Reading the interface between a minibinder and ribosomal protein uL10

The chemical problem at this site was to cover a largely hydrophobic helical surface while accommodating the charged loops and strands beside it. The target was large ribosomal subunit protein uL10 from Ignavibacteriota, possibly a single domain of it, and the binder had 64 residues in three helices. All structures and binding effects were computed, and none has been tested experimentally.

Target sequence: MITLEKKKQIVEEIQGYLEKASAAYLIDFEFMTVAESNKFRSELRQGGFDYKVAKNTAFRRAIEGNEKFAFPETDFKGYSGMVFGYEDPVTPAKIIKKAFETKERPKLKAAIIDGKYFDSTQLKTLASLPTKEEIMAAIVGSINAPASGIHGAISAVMRDLAYVIHEGVKSKSDVA

Starting binder: SLDYPVIIIAMLYNLLKEADGEERRIVKKIAEELIKHVIKMAKEENDEYALRKAKKYQKKVKNL

Co-folded model of the target and the binder:
């Protein structure tokens, strides 16, 4: 059991991350071994993301009154950890999905990105989005293509982004 | 859904804040085109969240 003073410190630490974050991913880390947890933390650290494990009551206290990160209380059941994303809100989804596909842990509970709630079923689509680095690489690659010109580069990148946008609706066959 | 395009708009805005030269000009044009597209779709689909966010980013991008 932690003291009330230690719980307050943990809550304040989480609140500090939330103030800076554009994305928060709430995961269930149940059954992760120490080795699996260390690898997961290492991959997140390499990407510049923060990850905190805390009691559900500490997370609920930290998000009280936060309009940006209004996770429903029902999300805070079982074993909870939170991954914080900043300028690249997509890469944490890729890391979580990779780990989940390997050993079915951790499991995404929910994410809030730019104030919008995403449930666990949306992990695959979130992980399919291009990262900030991938978008910039595509732009740079288009500029350097001899035949493209600036207008061609813009058209090519817009075409790629439009394709990714349709990932979540592929089952409807909305191609015109 | 328009939720995913809004994430991409946010990332383009973050790139624009850091970009310079030719890359900045191209990032800005891409962001403006995607924002315009999302505003149109959000109105057609009555998506208040996407419309609000796209208009917010439109103002932010315009000021850069």
């Amino acid at each position: 059991m932690i003291t009330l003073e230690k719980k307050k410190q943990i809550v304040e630490e989480i609140q500090g991350y939330l103030e800076k974050a554009s994305a928060a991913y709430l995961i269930d880390f149940e059954f992760m071994t120490v080795a699996e947890s260390n690898k997961f933390r290492s991959e997140l650290r390499q990407g510049g993301f923060d990850y905190k494990v805390a009691k559900n009551t500490a997370f609920r206290r930290a998000i009280e009154g936060n309009e940006k990160f209004a996770f429903p209380e029902t999300d805070f059941k079982g074993y909870s950890g939170m991954v914080f994303g900043y300028e690249d809100p997509v890469t944490p989804a890729k890391i979580i999905k990779k780990a989940f596909e390997t050993k079915e842990r951790p499991k995404l509970k929910a994410a809030i990105i730019d104030g919008k709630y995403f449930d666990s079923t949306q992990l695959k689509t979130l992980a399919s989005l291009p990262t900030k680095e991938e978008i910039m690489a595509a732009i740079v690659g288009s500029i350097n293509a001899p035949a493209s010109g600036i207008h061609g580069a813009i058209s090519a990148v817009m075409r790629d982004l439009a394709y990714v946008i349709h990932e979540g609706v592929k089952s409807k066959s909305d191609v015109a | 859904s328009l939720d995913y395009p809004v994430i991409i708009i946010a990332m383009l805005y973050n790139l624009l804040k850091e970009a310079d030269g030719e890359e900045r000009r191209i990032v800005k044009k891409i962001a403006e085109e995607l924002i315009k597209h999302v505003i149109k779709m959000a109105k057609e689909e009555n998506d208040e969240y996407a419309l609000r966010k796209a208009k917010k980013y439109q103002k932010k991008v315009k000021n850069l």

Each candidate carried mutations in the binder and was compared with the parent, the best design up to that point.

1. Valine replaced Tyr4, alanine Val6, histidine Asn14 and leucine Ile30. Tyr4 had packed against target Phe118, Thr125, Leu126 and Leu129 and hydrogen-bonded to Gln122. Val6 had grazed target Asp114, Asn14 had bonded to the Glu87 backbone, and Ile30 had touched Ile139, Ile154 and Val157. This candidate was predicted to perform far worse than the parent. No reliable pose emerged; losing the large ring was a plausible but unisolated cause.

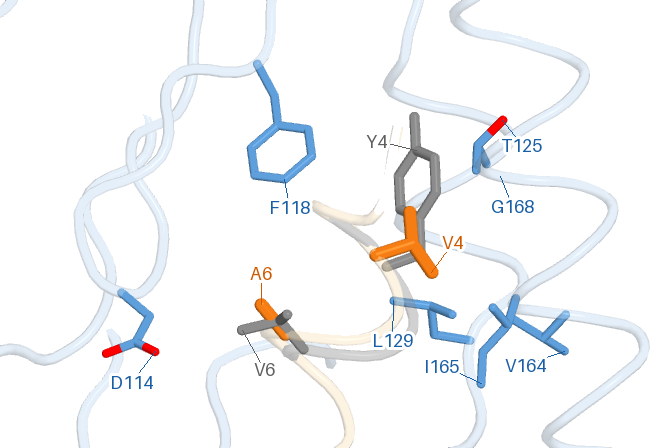
Valine at 4 and alanine at 6 near target Phe118, Leu129 and Asp114, with old side chains gray, new ones orange and target residues blue. Each close-up shows one of several predicted models, with close polar atoms joined by dashes; the text counts only contacts that most of the models share.

2. Tyrosine replaced Asp3, valine Leu12, glutamine Glu18 and asparagine Glu33. Asp3 and Glu18 had formed salt bridges with target Lys116 and Lys132, Leu12 had brushed Ile135, and Glu33 had touched Met158. In the model, these mutations seemed to diminish affinity sharply. Gln18 hydrogen-bonded to target Glu87, but both bridges and several helix 2 contacts disappeared, probably outweighing that gain.

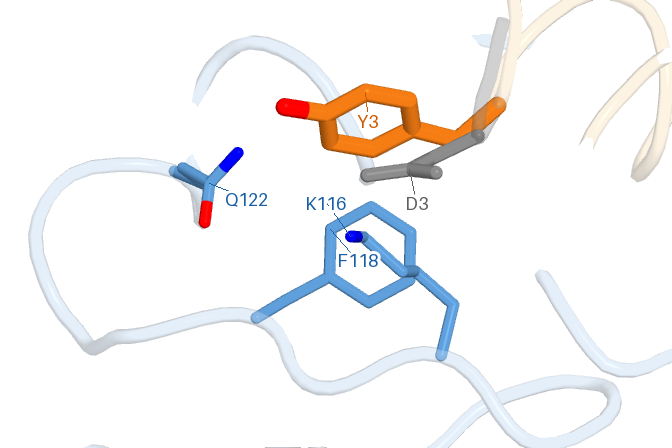
Tyrosine in place of Asp3, beside target Lys116 and Phe118.

3. Valine replaced Asp3, phenylalanine Arg25 and leucine Ile30. These had contacted, respectively, target Lys116 and Phe118, Ile150, and the patch around Ile154. Predicted affinity decreased greatly relative to the parent. Packing persisted and Leu30 added target Met158, so the lost Lys116 salt bridge was a suspect, though not an isolated one.

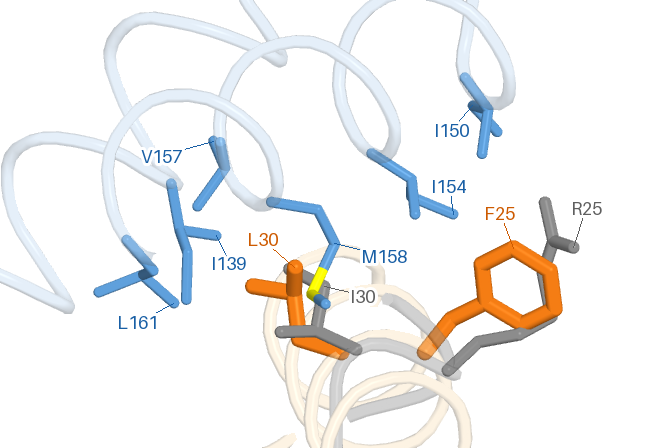
Leucine at 30 and phenylalanine at 25, with target Ile150, Ile154 and Met158.

4. Glutamate replaced Ala10, which had grazed target Asp114, and tyrosines replaced Glu22 and Arg25, both against target Ile150. Computed binding fell far below the parent's. No dependable pose was found. Charge repulsion near target Asp114 or crowding by the rings could have been responsible.

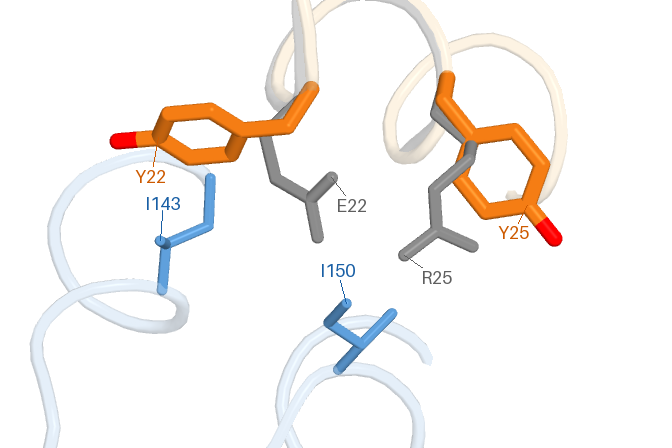
Tyrosines at 22 and 25, overlaid on the parent's pose near target Ile143 and Ile150.

5. Lysine replaced Pro5, which had touched target Ile165, and valines replaced Ile26 and Ile30, which had lain along target Ile139, Ile143, Ile150, Ile154 and Val157. The target was predicted to associate more readily with this candidate, which became the parent. Most packing survived, while binder Glu23 reached target Ile143 and binder Val27 reached Ile139. Smaller side chains may have let helix 2 settle better, although Lys5 could also have contributed.

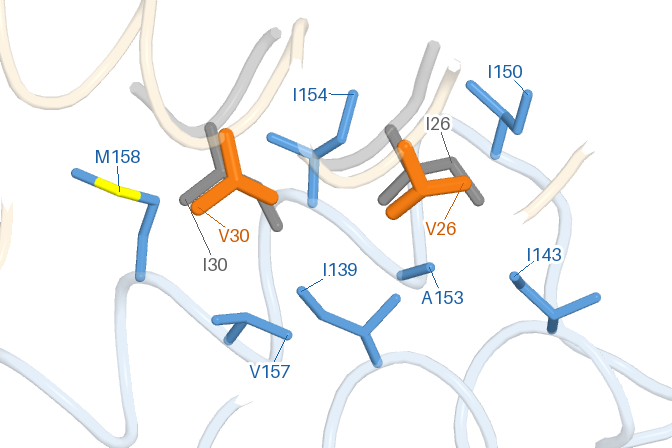
Valines at 26 and 30, facing target Ile139, Ile143, Ile154 and Val157.

6. The next candidate had phenylalanine in place of Ala10, previously just within reach of target Asp114. It was expected to stick better than the parent and was carried forward. The ring packed against target Ser22, Glu87 and Pro89, apparently covering surface that a methyl group could not reach.

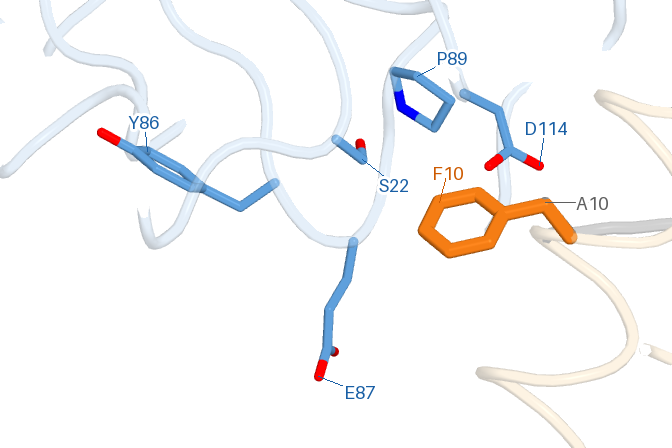
Phenylalanine in place of Ala10, among target Ser22, Tyr86, Glu87 and Pro89.

7. Threonine replaced Val27, glycine Lys29, glutamine Glu33 and tyrosine His37. Val27 had contacted target Met136 and Ile139, Lys29 had touched Ile154, Glu33 had skimmed Ile154 and Met158, and His37 had lacked a steady partner. This form performed better in the prediction and became the parent. Thr27 kept target Ile139, Gln33 packed on Met158, and Gly29 and Tyr37 made only marginal contact. Binder Val26 gained target Ala153 and Ile154, and binder Phe10 gained Tyr86, suggesting that a closer fit offset the loss of Glu18's salt bridge.

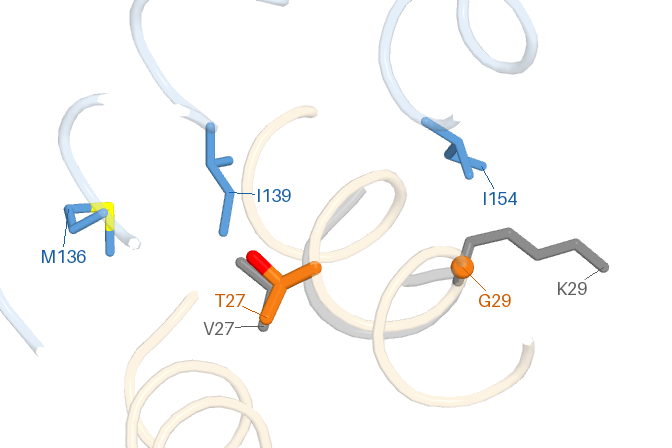
Threonine at 27 and glycine at 29, near target Met136, Ile139 and Ile154.

8. Alanine took the place of Ile8, which had rested on target Pro130 and Ile135. The mutation seemed to diminish modelled affinity. Ala8 lost those partners and only grazed target Ile165, probably leaving hydrophobic space unfilled.

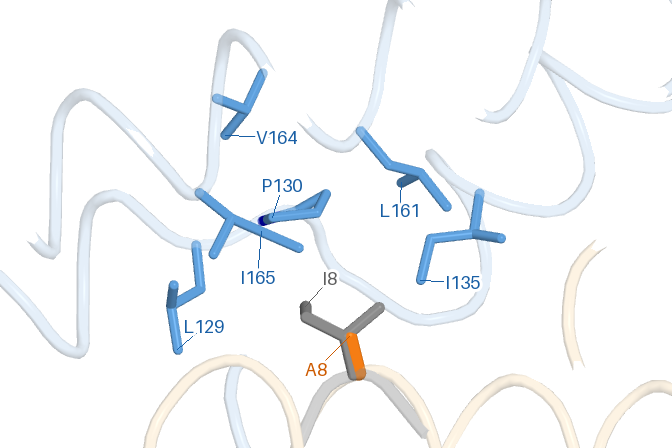
Alanine in place of Ile8, near target Pro130, Ile135 and Ile165.

9. Tryptophan stood in place of Tyr49, which had packed on target Lys116 and hydrogen-bonded to the Asp114 backbone. Predicted affinity was maintained, and the parent was retained. Trp49 kept the packing without the bond, suggesting that an aromatic face sufficed here.

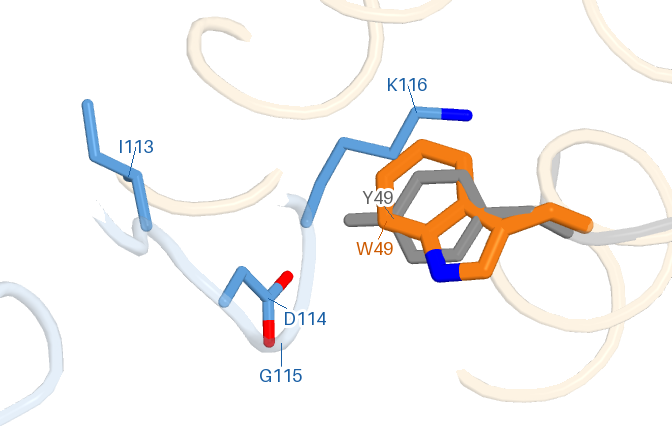
Tryptophan in place of Tyr49, beside target Asp114 and Lys116.

10. Lysine replaced Asn14, which had touched target Glu87 and bonded to its backbone. Computed binding stayed level with the parent's, and the mutation was not adopted. Lys14 still packed on target Glu87 but formed neither hydrogen bond nor salt bridge, so the original bond appeared dispensable.

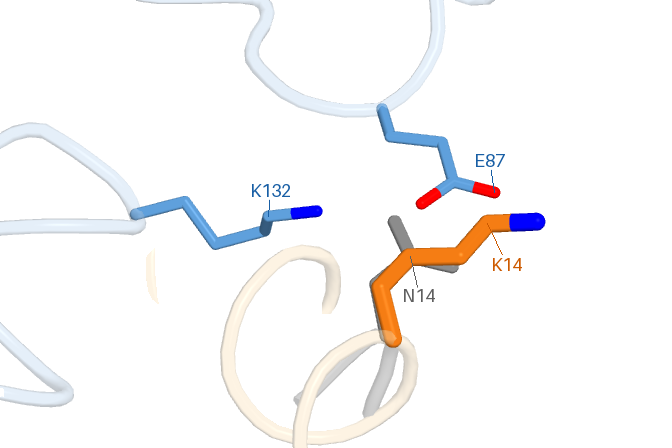
Lysine in place of Asn14, with target Glu87 and Lys132.

11. Arginine replaced Glu23, a neighbour of target Ile143. The candidate was predicted to associate as readily as the parent, which stayed. Arg23 lay against target Met136 instead. Because charge reversal was tolerated, the long side chain probably mattered more than its sign.

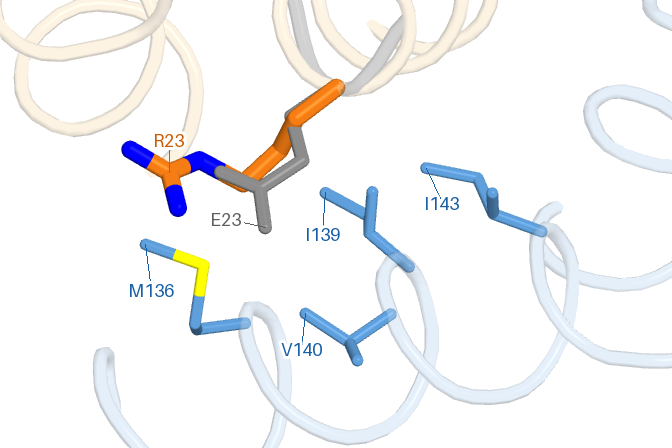
Arginine in place of Glu23, near target Met136 and Ile143.

12. Tyrosine replaced Leu12, aspartate Asn14, glycine Lys17 and valine Arg25. Leu12 had packed on target Ile135, Asn14 had bonded to Glu87, Lys17 had grazed it, and Arg25 had touched Ile150. This binder was expected to stick far worse than the parent. Its pose was uncertain; crowding at 12, repulsion from target Glu87 and a helix loosened by glycine were all possible.

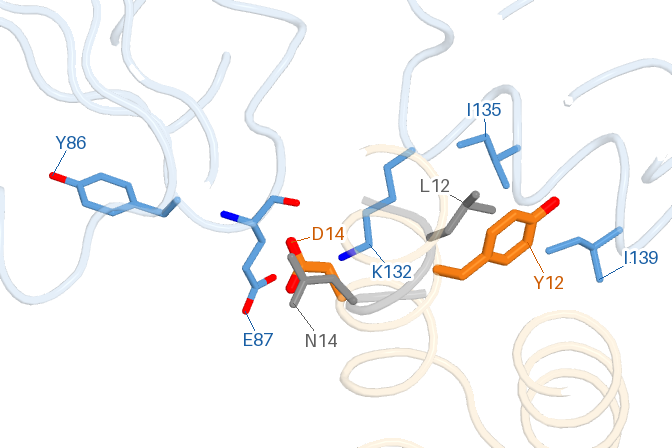
Tyrosine at 12 and aspartate at 14, near target Ile135 and Glu87.

13. Phenylalanine took the place of Leu15, which had nestled against target Lys132, Ile135 and Met136. This form was predicted to perform worse than the parent. The ring contacted target Met136 and Ile139, leaving Lys132 and Ile135, while binder Phe10 lost target Tyr86. A rigid ring apparently fitted less well than branched leucine.

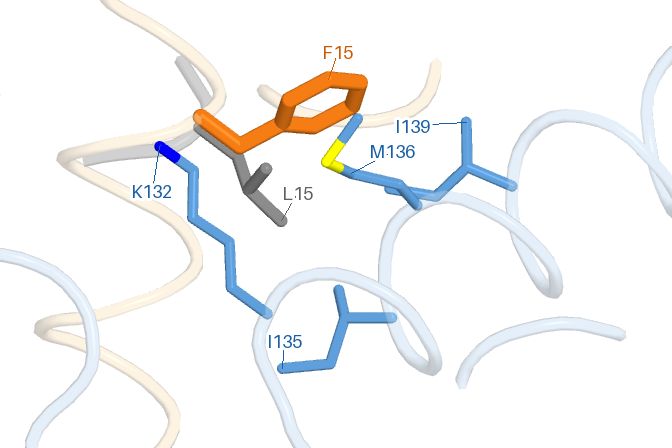
Phenylalanine in place of Leu15, among target Lys132, Ile135, Met136 and Ile139.

14. Leucine replaced Lys5, which had packed on target Val164 and Ile165 and bonded to the Val164 backbone. The mutation seemed to leave computed affinity intact and was not kept. Leu5 retained only target Ile165, implying that neither the charge nor the bond was essential.

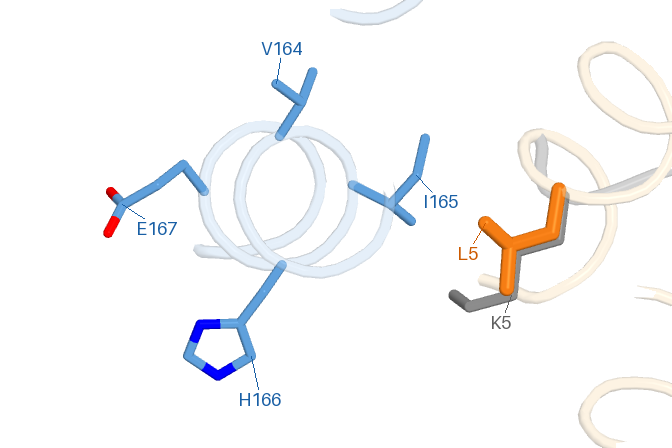
Leucine in place of Lys5, beside target Val164 and Ile165.

15. Glutamate replaced Asp3, phenylalanine Tyr4, arginine Lys5 and phenylalanine Tyr37. Their predecessors had, respectively, paired with target Lys116, filled the Phe118 patch while bonding to Gln122, bonded to Val164, and brushed Ile165. Predicted affinity was maintained, so the parent stood. Those polar links vanished, but Phe4 preserved the ring's packing, suggesting that shape mattered most and that the Lys116 bridge was not indispensable.

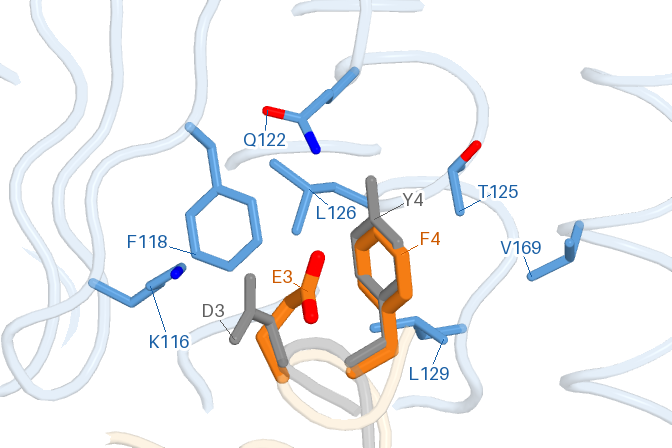
Phenylalanine at 4 and glutamate at 3, with target Lys116, Phe118, Gln122 and Leu129.

16. Glycine replaced Leu12, valine Glu23 and glutamate Lys53. The originals had touched target Ile135, Ile143 and Asp114, respectively, the last through a salt bridge. Modelled binding dropped far below the parent's. No convincing pose remained. Glycine may have weakened helix 1, and Glu53 may have repelled target Asp114.

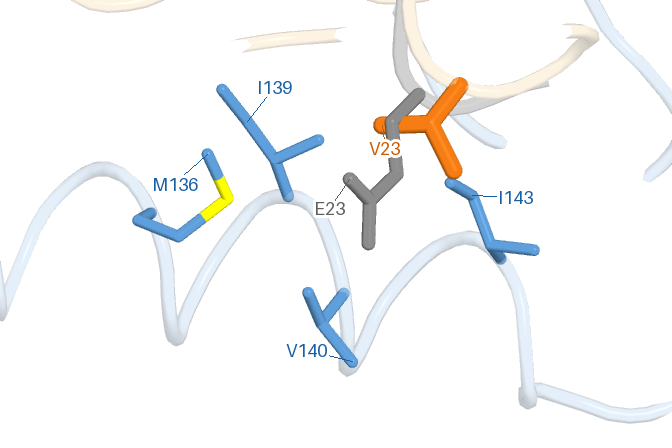
Valine in place of Glu23, overlaid on the parent's pose near target Met136 and Ile143.

17. Serine replaced Asp3, alanine Leu12, arginine Glu18 and threonine Glu23. Asp3 had paired with target Lys116, Leu12 had touched Ile135, Glu23 had touched Ile143, and Glu18 had lacked a steady contact. The candidate was predicted to associate far less readily than the parent. It had no trustworthy pose. Every candidate mutating Leu12 had fared much worse, implicating that residue, although it was never changed alone.

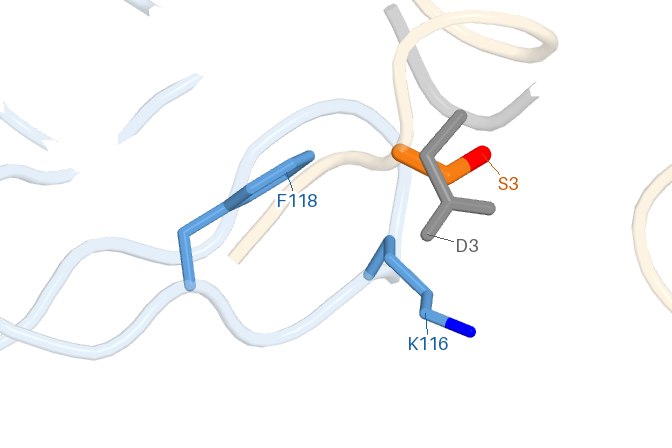
Serine in place of Asp3, overlaid on the parent's pose beside target Lys116 and Phe118.

The best design was candidate 7, which also carried the mutations of candidates 5 and 6. It was predicted to bind far better than the starting binder, with a confidently modelled interface.

Final binder: SLDYKVIIIFMLYNLLKEADGEERRVTKGVAEQLIKYVIKMAKEENDEYALRKAKKYQKKVKNL

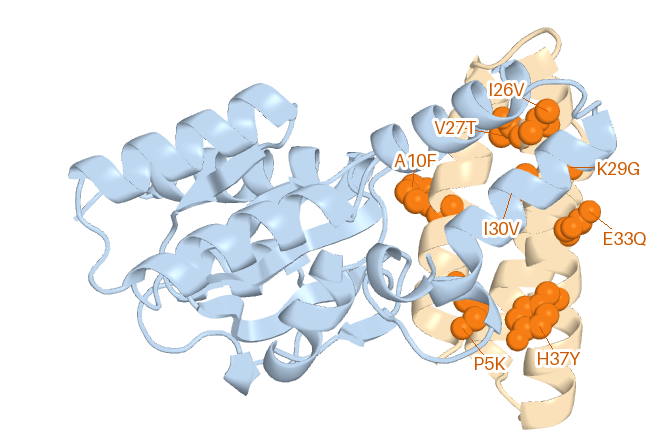
The final complex, with the target pale blue, the binder pale orange and side chains that differ from the start as orange spheres.

The predictions favored a binder anchored by well-fitted hydrophobic side chains. On helix 1, that meant an aromatic ring at 4 against target Phe118 and Leu129, phenylalanine at 10 against the loop from Tyr86 to Pro89, and branched aliphatic residues at 8 and 15 around Ile135. Binder Ile7 and Met11 also packed extensively but were never varied. On helix 2, compact residues at 26, 27 and 30 suited the target stretch from Ile139 to Met158, though they were introduced only in groups. On helix 3, binder Lys53 and Tyr57 supplied polar partners for target Asp114.

Binder positions 5, 14, 23 and 49 tolerated substitution without predicted gain. The predictions argued directly against shrinking Ile8 to alanine or enlarging Leu15 to phenylalanine. More tentatively, they argued against removing the ring at 4, disturbing Leu12, or placing acidic side chains beside target Glu87 and Asp114.